The target is an N-acetyltransferase domain-containing protein.

Target sequence: MSLTFTLDPAVTPALRDGILGLWADVSNAGGSVGFVPPVTAEDIRPELVKHLVGMAEGRTRLLVGHDASGAVAATAFFSFNTHRLMKHWAWLYTVMVHPRHQGRGYGRDLLAAAEEAARRFDGIEAIRLTCRGGNGLERFYGSSGYKEVGRVPGAIRVAPGDDRDDVFMLLPLG

Starting binder, a nanobody numbered sequentially along its chain: DVQLQESGGGLVQAGGSLRLSCAASGSISSFNKMGWWRQAPGKEREFVARILTDGSTLLADSVKGRFTISIDSAENTLALQMNRLKPEDTAVYYCFAADFKSYWGQGTQVTVSS

The structures and outcomes here are all computed predictions, with no affinity measurements behind them.

## Round 1

What does R50K+F100H do to the starting design?

It ranks worse and is dropped. Binder R50, in CDR2, forms a salt bridge with target E115, while F100, in CDR3, rests against target K147. The variant has no reliably modelled pose. Lysine may keep the charge without matching arginine's reach, or histidine may be too polar, but the two effects cannot be separated.

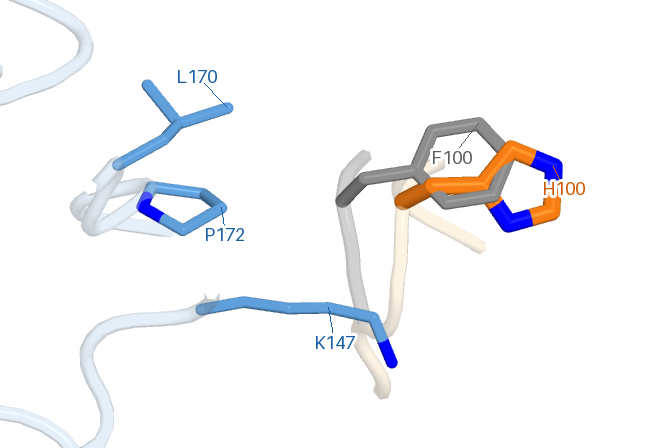
F100H overlaid on the parent's pose, with the old side chain gray, the new one orange and target K147, L170 and P172 blue. Only one of the repeated predictions is pictured each time, with dashes for its possible hydrogen bonds; the description keeps to bonds found in a majority of the models.

## Round 2

How does F96Y fare?

The edit is predicted to be deleterious. Binder F96, in CDR3, lies against G174, the target's last residue. Tyrosine adds only a hydroxyl, yet the binding pose becomes uncertain. The contacts do not explain why this parent sequence tolerates it poorly.

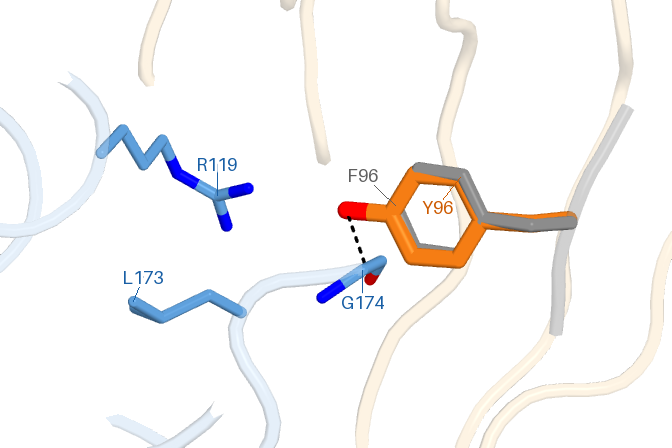
F96Y beside target R119, L173 and G174.

## Round 3

What follows from R50Q+S56N in CDR2?

This pair ranks worse than the parent sequence. Glutamine removes the charge that binder R50 offers target E115, and asparagine replaces a serine that hydrogen bonds to target R108. The new contacts cannot be placed, so the lost salt bridge is only a plausible cause.

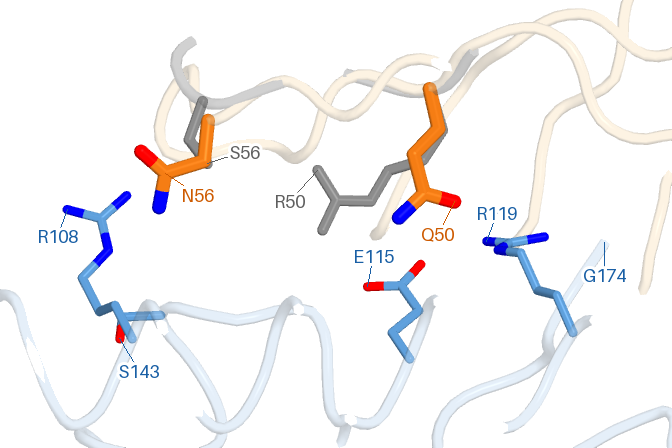
R50Q+S56N overlaid on the parent's pose, near target R108, E115 and R119.

## Round 4

How does S56D+F96Y compare?

The combination is predicted to be harmful. Aspartate could in principle turn binder S56's hydrogen bond with target R108 into a salt bridge, but no dependable pose emerges to show one. Because F96Y, beside target G174, already ranks worse alone, the aspartate's own effect is unclear.

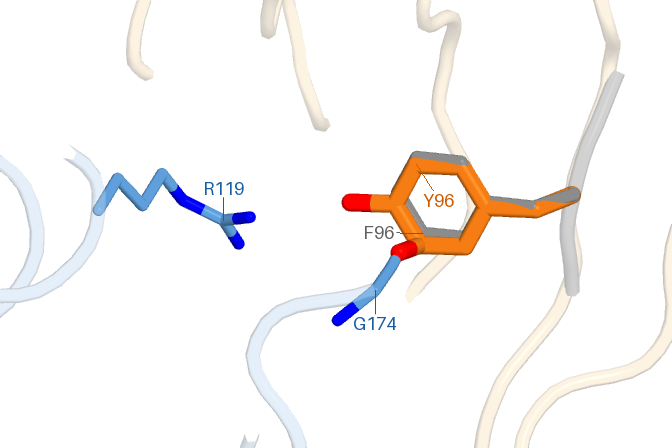
F96Y with target R119 and G174.

## Round 5

What happens with R50H alone?

It ranks worse, leaving the starting design as the parent sequence. Histidine is shorter than arginine and mostly uncharged at neutral pH, making it a poor partner for E115 on the target's helix. Although the new pose is uncertain, this single edit suggests that arginine's salt bridge outweighs any repulsion from nearby target R119.

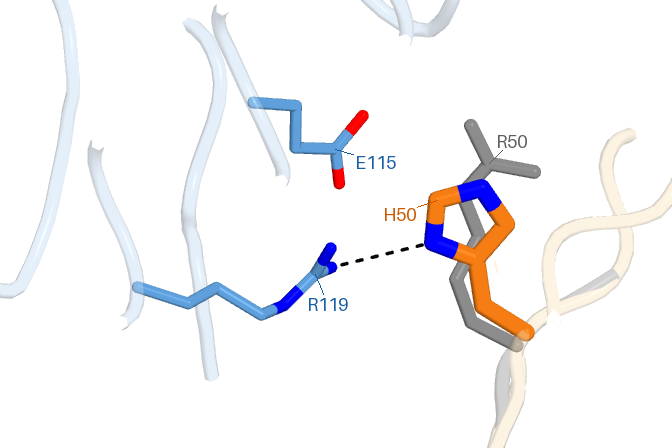
R50H near target E115 and R119.

## Round 6

What is the effect of F100I+K101R in CDR3?

The pair is predicted to be beneficial and gives the new parent sequence. Binder I100 keeps phenylalanine's contact with target K147 and adds V149 on the same strand, where a branched aliphatic side chain may fit more snugly. Binder K101 only grazes target P172, and R101 has no lasting partner. Binder N32 also stops resting against target K147. The contacts point toward isoleucine, though neither edit is tested alone.

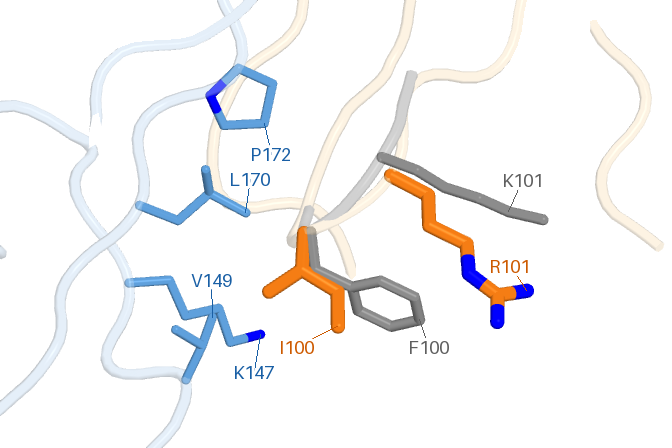
F100I+K101R with target K147, V149, L170 and P172.

## Round 7

Where does K33Y, in CDR1, rank?

It ranks worse and is set aside. Binder K33 hydrogen bonds to the backbone of target P172, while holding its positive charge near target R119. Tyrosine removes that charge, but the variant cannot be positioned reliably. Its rigid ring may be too bulky to preserve the backbone bond.

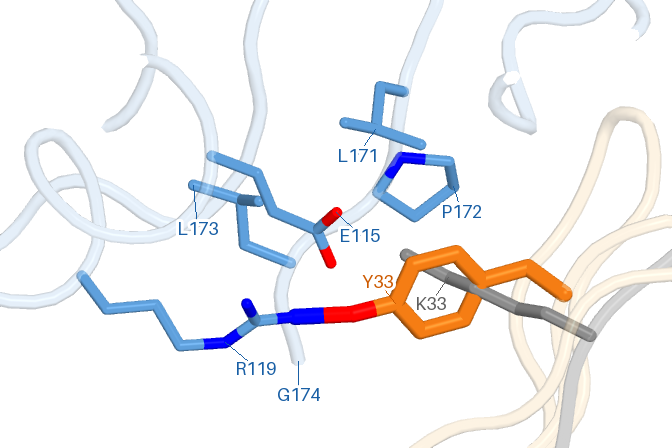
K33Y among target E115, R119 and P172.

## Round 8

What comes of N32H+L58G?

Together they are predicted to be strongly deleterious. In the parent sequence, binder N32 hydrogen bonds to the backbone of target G145, and binder L58 lies across target E115 and E116. Histidine changes the bonding geometry, while glycine removes the side chain covering that helix. Either could account for the lack of a settled pose.

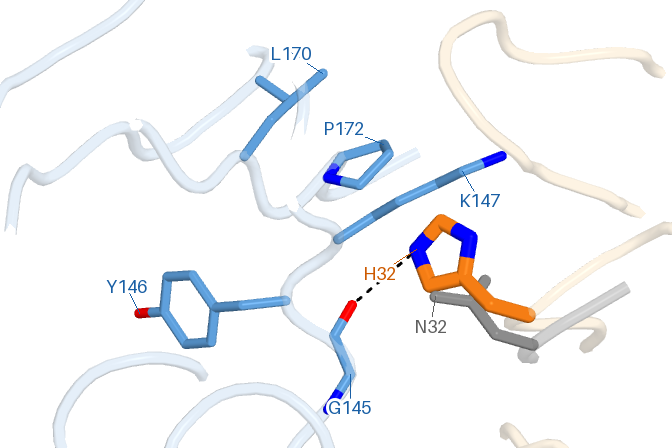
N32H near target G145, Y146 and K147.

## Round 9

How does the design respond to K33Q?

It ranks better, and the edit joins the parent sequence. Binder Q33 retains the hydrogen bond to the backbone of target P172 and gains another to target R119. A neutral amide can both donate and accept hydrogen bonds, so it probably turns a repulsive neighbour into a partner. Elsewhere, binder F96 gains contact with target L173, while binder W37 and S56 lose their contacts with target G174 and R108, respectively.

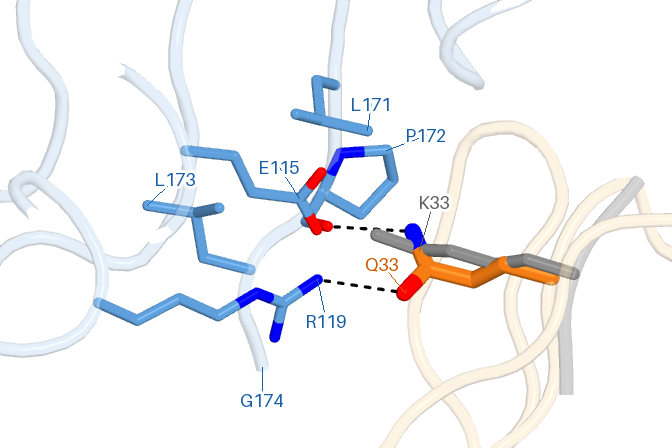
K33Q with target E115, R119 and P172.

## Round 10

What does L58E+S102M bring?

The variant ranks far worse and is discarded. Binder L58 lies against target E115 and E116, so glutamate there would probably be repelled by both. Binder S102 just brushes target P172 and G174, and methionine needs more room. Without a trustworthy pose, neither edit can be singled out.

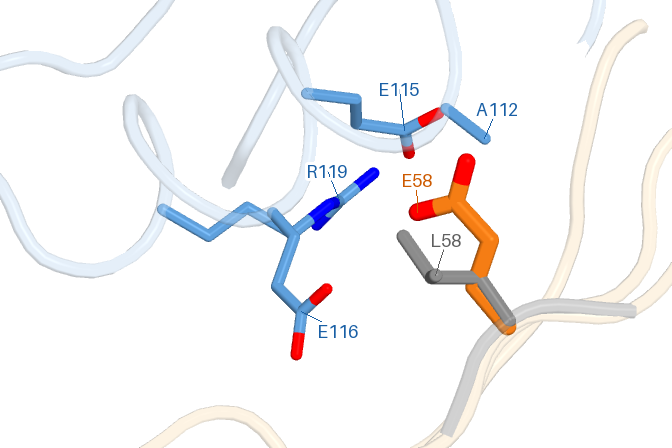
L58E overlaid on the parent's pose, beside target A112, E115, E116 and R119.

## Round 11

How do the adjacent CDR2 edits T53N+D54S fare?

They are predicted to be very harmful. Binder T53 has no regular contact with the target, and D54 only skims target S143, yet the variant has no well-defined pose. These sparse contacts do not explain so large a loss.

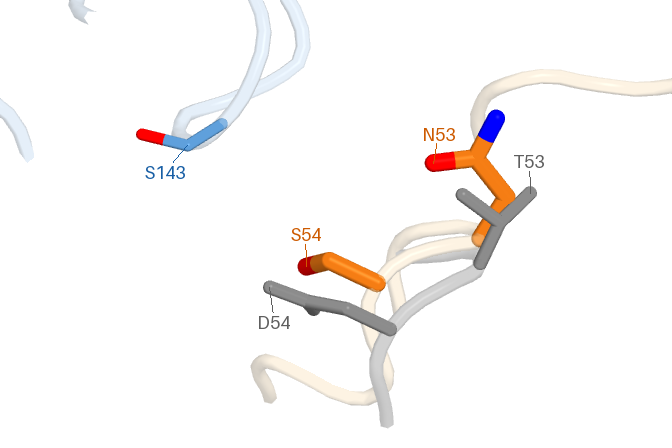
T53N+D54S overlaid on the parent's pose, near target S143.

## Round 12

What about A98G+S102T in CDR3?

This pair ranks worse, so the parent sequence stands. Binder A98 sets its methyl group against target P172, a contact that glycine loses. Binder T102 does settle against target G174, but binder F96 loses its contacts with target L173 and G174. The edits appear to cost more packing along the target's tail than they add.

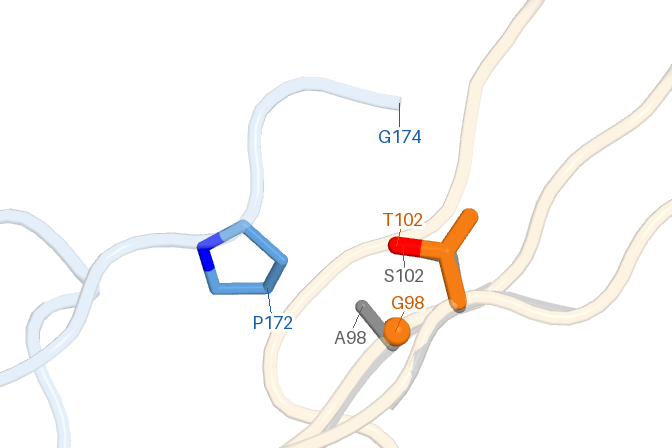
A98G+S102T beside target P172 and G174.

## Round 13

Where does Q33L+S102H leave the design?

It ranks far worse. Leucine's side chain cannot make either of binder Q33's hydrogen bonds, to target R119 and the P172 backbone. Histidine at binder position 102 also adds a ring where serine lightly meets the target's tail. The pose is unresolved, and lost bonds and crowding may both contribute.

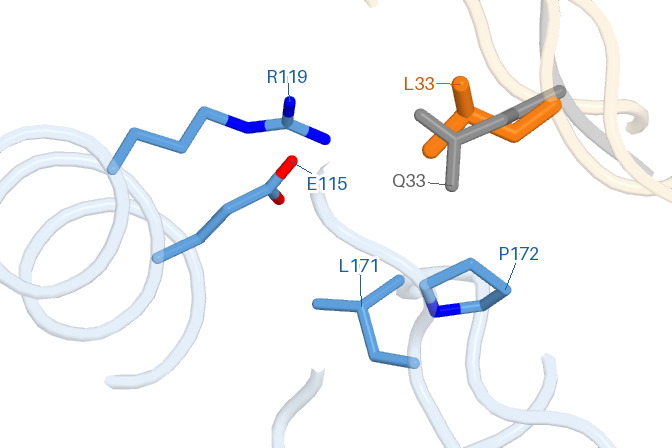
Q33L overlaid on the parent's pose, with target E115, R119, L171 and P172.

## Round 14

What results from T53S+F96Y?

The pair is predicted to be helpful, and both edits are carried forward. Binder Y96 keeps the ring's contacts with target L173 and G174 and adds a hydrogen bond to target R119. Binder position 53 has no persistent target contact before or after.

Variants with F96Y rank worse in rounds 2 and 4, so context seems to matter. Perhaps glutamine in place of binder K33 leaves target R119 better placed for the hydroxyl. However, T53S and the round 6 edits also differ, and the cause is not isolated.

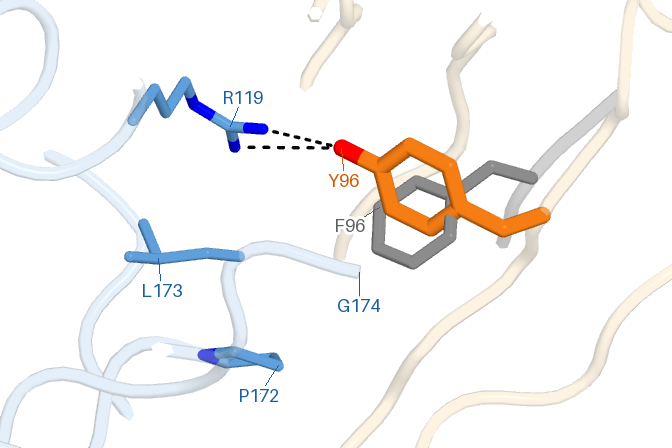
F96Y among target R119, P172, L173 and G174.

## Round 15

What does R50F do to this parent sequence?

The edit is predicted to be strongly deleterious. Phenylalanine cannot replace binder R50's salt bridge and would present a nonpolar ring to charged target E115 and R119. No reliable pose is found. As with histidine, the result suggests that this position needs arginine's charge and reach.

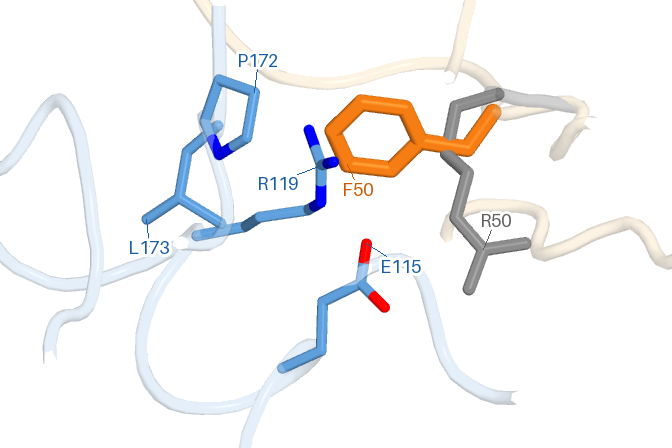
R50F overlaid on the parent's pose, near target E115, R119, P172 and L173.

## Round 16

How does Y96R+S102R rank?

It ranks far worse and is not kept. Binder Y96 hydrogen bonds to target R119 and lies against target L173 and G174, the latter now also contacted by binder S102. The edits remove the ring and add two long, positive side chains. Their placement is uncertain, but repulsion from target R119 and crowding at the tail are both plausible.

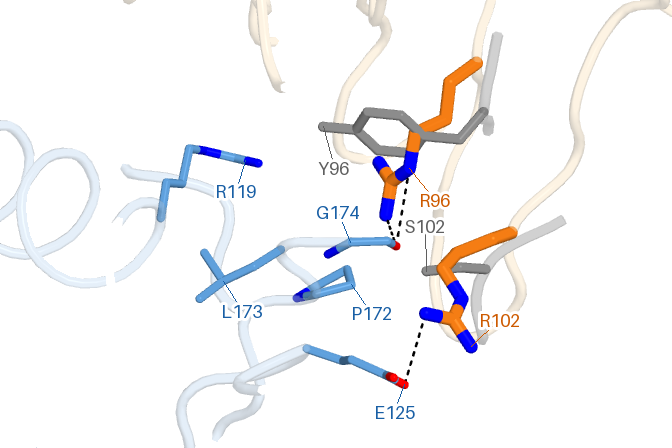
Y96R+S102R with target R119, E125, L173 and G174.

## Round 17

What changes with L52I+I100K?

The variant ranks worse, and the parent sequence is retained. Binder I52 contacts target S144 and G145, just as leucine does. Binder K100 meets target K147 and V149, whereas I100 in this parent meets only V149. Placing a lysine beside target K147 may carry an electrostatic cost, though isoleucine's different branching at position 52 could also matter.

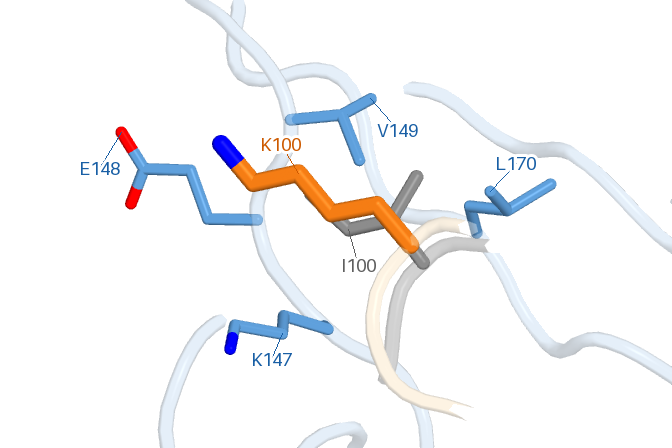
I100K beside target K147, E148, V149 and L170.

## The resulting design

The best design comes from round 14 and carries K33Q+T53S+F96Y+I100 and R101 from the earlier F100I+K101R pair. It ranks far better than the start, and its interface is modelled with confidence.

Its sequence: DVQLQESGGGLVQAGGSLRLSCAASGSISSFNQMGWWRQAPGKEREFVARILSDGSTLLADSVKGRFTISIDSAENTLALQMNRLKPEDTAVYYCYAADIRSYWGQGTQVTVSS

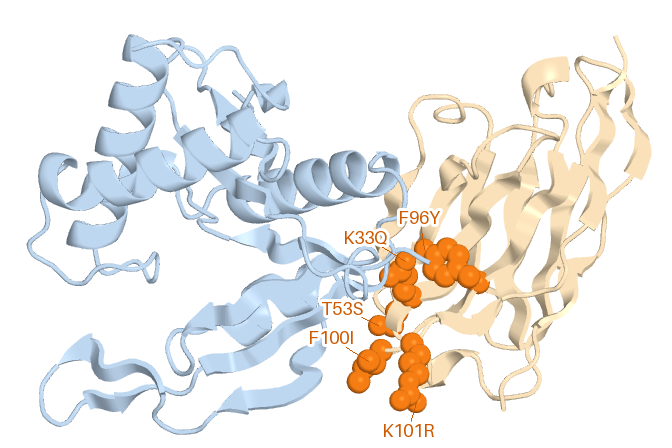
The whole final complex, with the target pale blue, the binder pale orange and side chains that differ from the start as orange spheres.

## What this target wants from a binder

At the target helix bearing E115 and R119, the predictions favor one positive partner for the glutamate and neutral hydrogen-bonding partners for the arginine. Binder R50 supplies the salt bridge, and every variant replacing it ranks worse. Glutamine is preferred at binder position 33, linking target R119 to the P172 backbone, and K33Q is the only gain traced to a single edit. Binder Y96 also bonds to target R119, but is favored only alongside the other retained edits.

Around this polar centre, the predictions favor uncharged packing: binder L58 on the helix, I100 on target V149, A98 on target P172, and the Y96 ring on target L173 and G174. Binder N32 adds a hydrogen bond to the backbone of target G145. These preferences are less certain because they rest on paired edits.

With the same caution, the predictions argue against negative charge or glycine at binder position 58, positive charge at 96 or 100, glycine at 98, leucine or tyrosine at 33, and large side chains at 102. They also favor care at binder positions 53 and 54, where editing can be costly despite little contact with the target.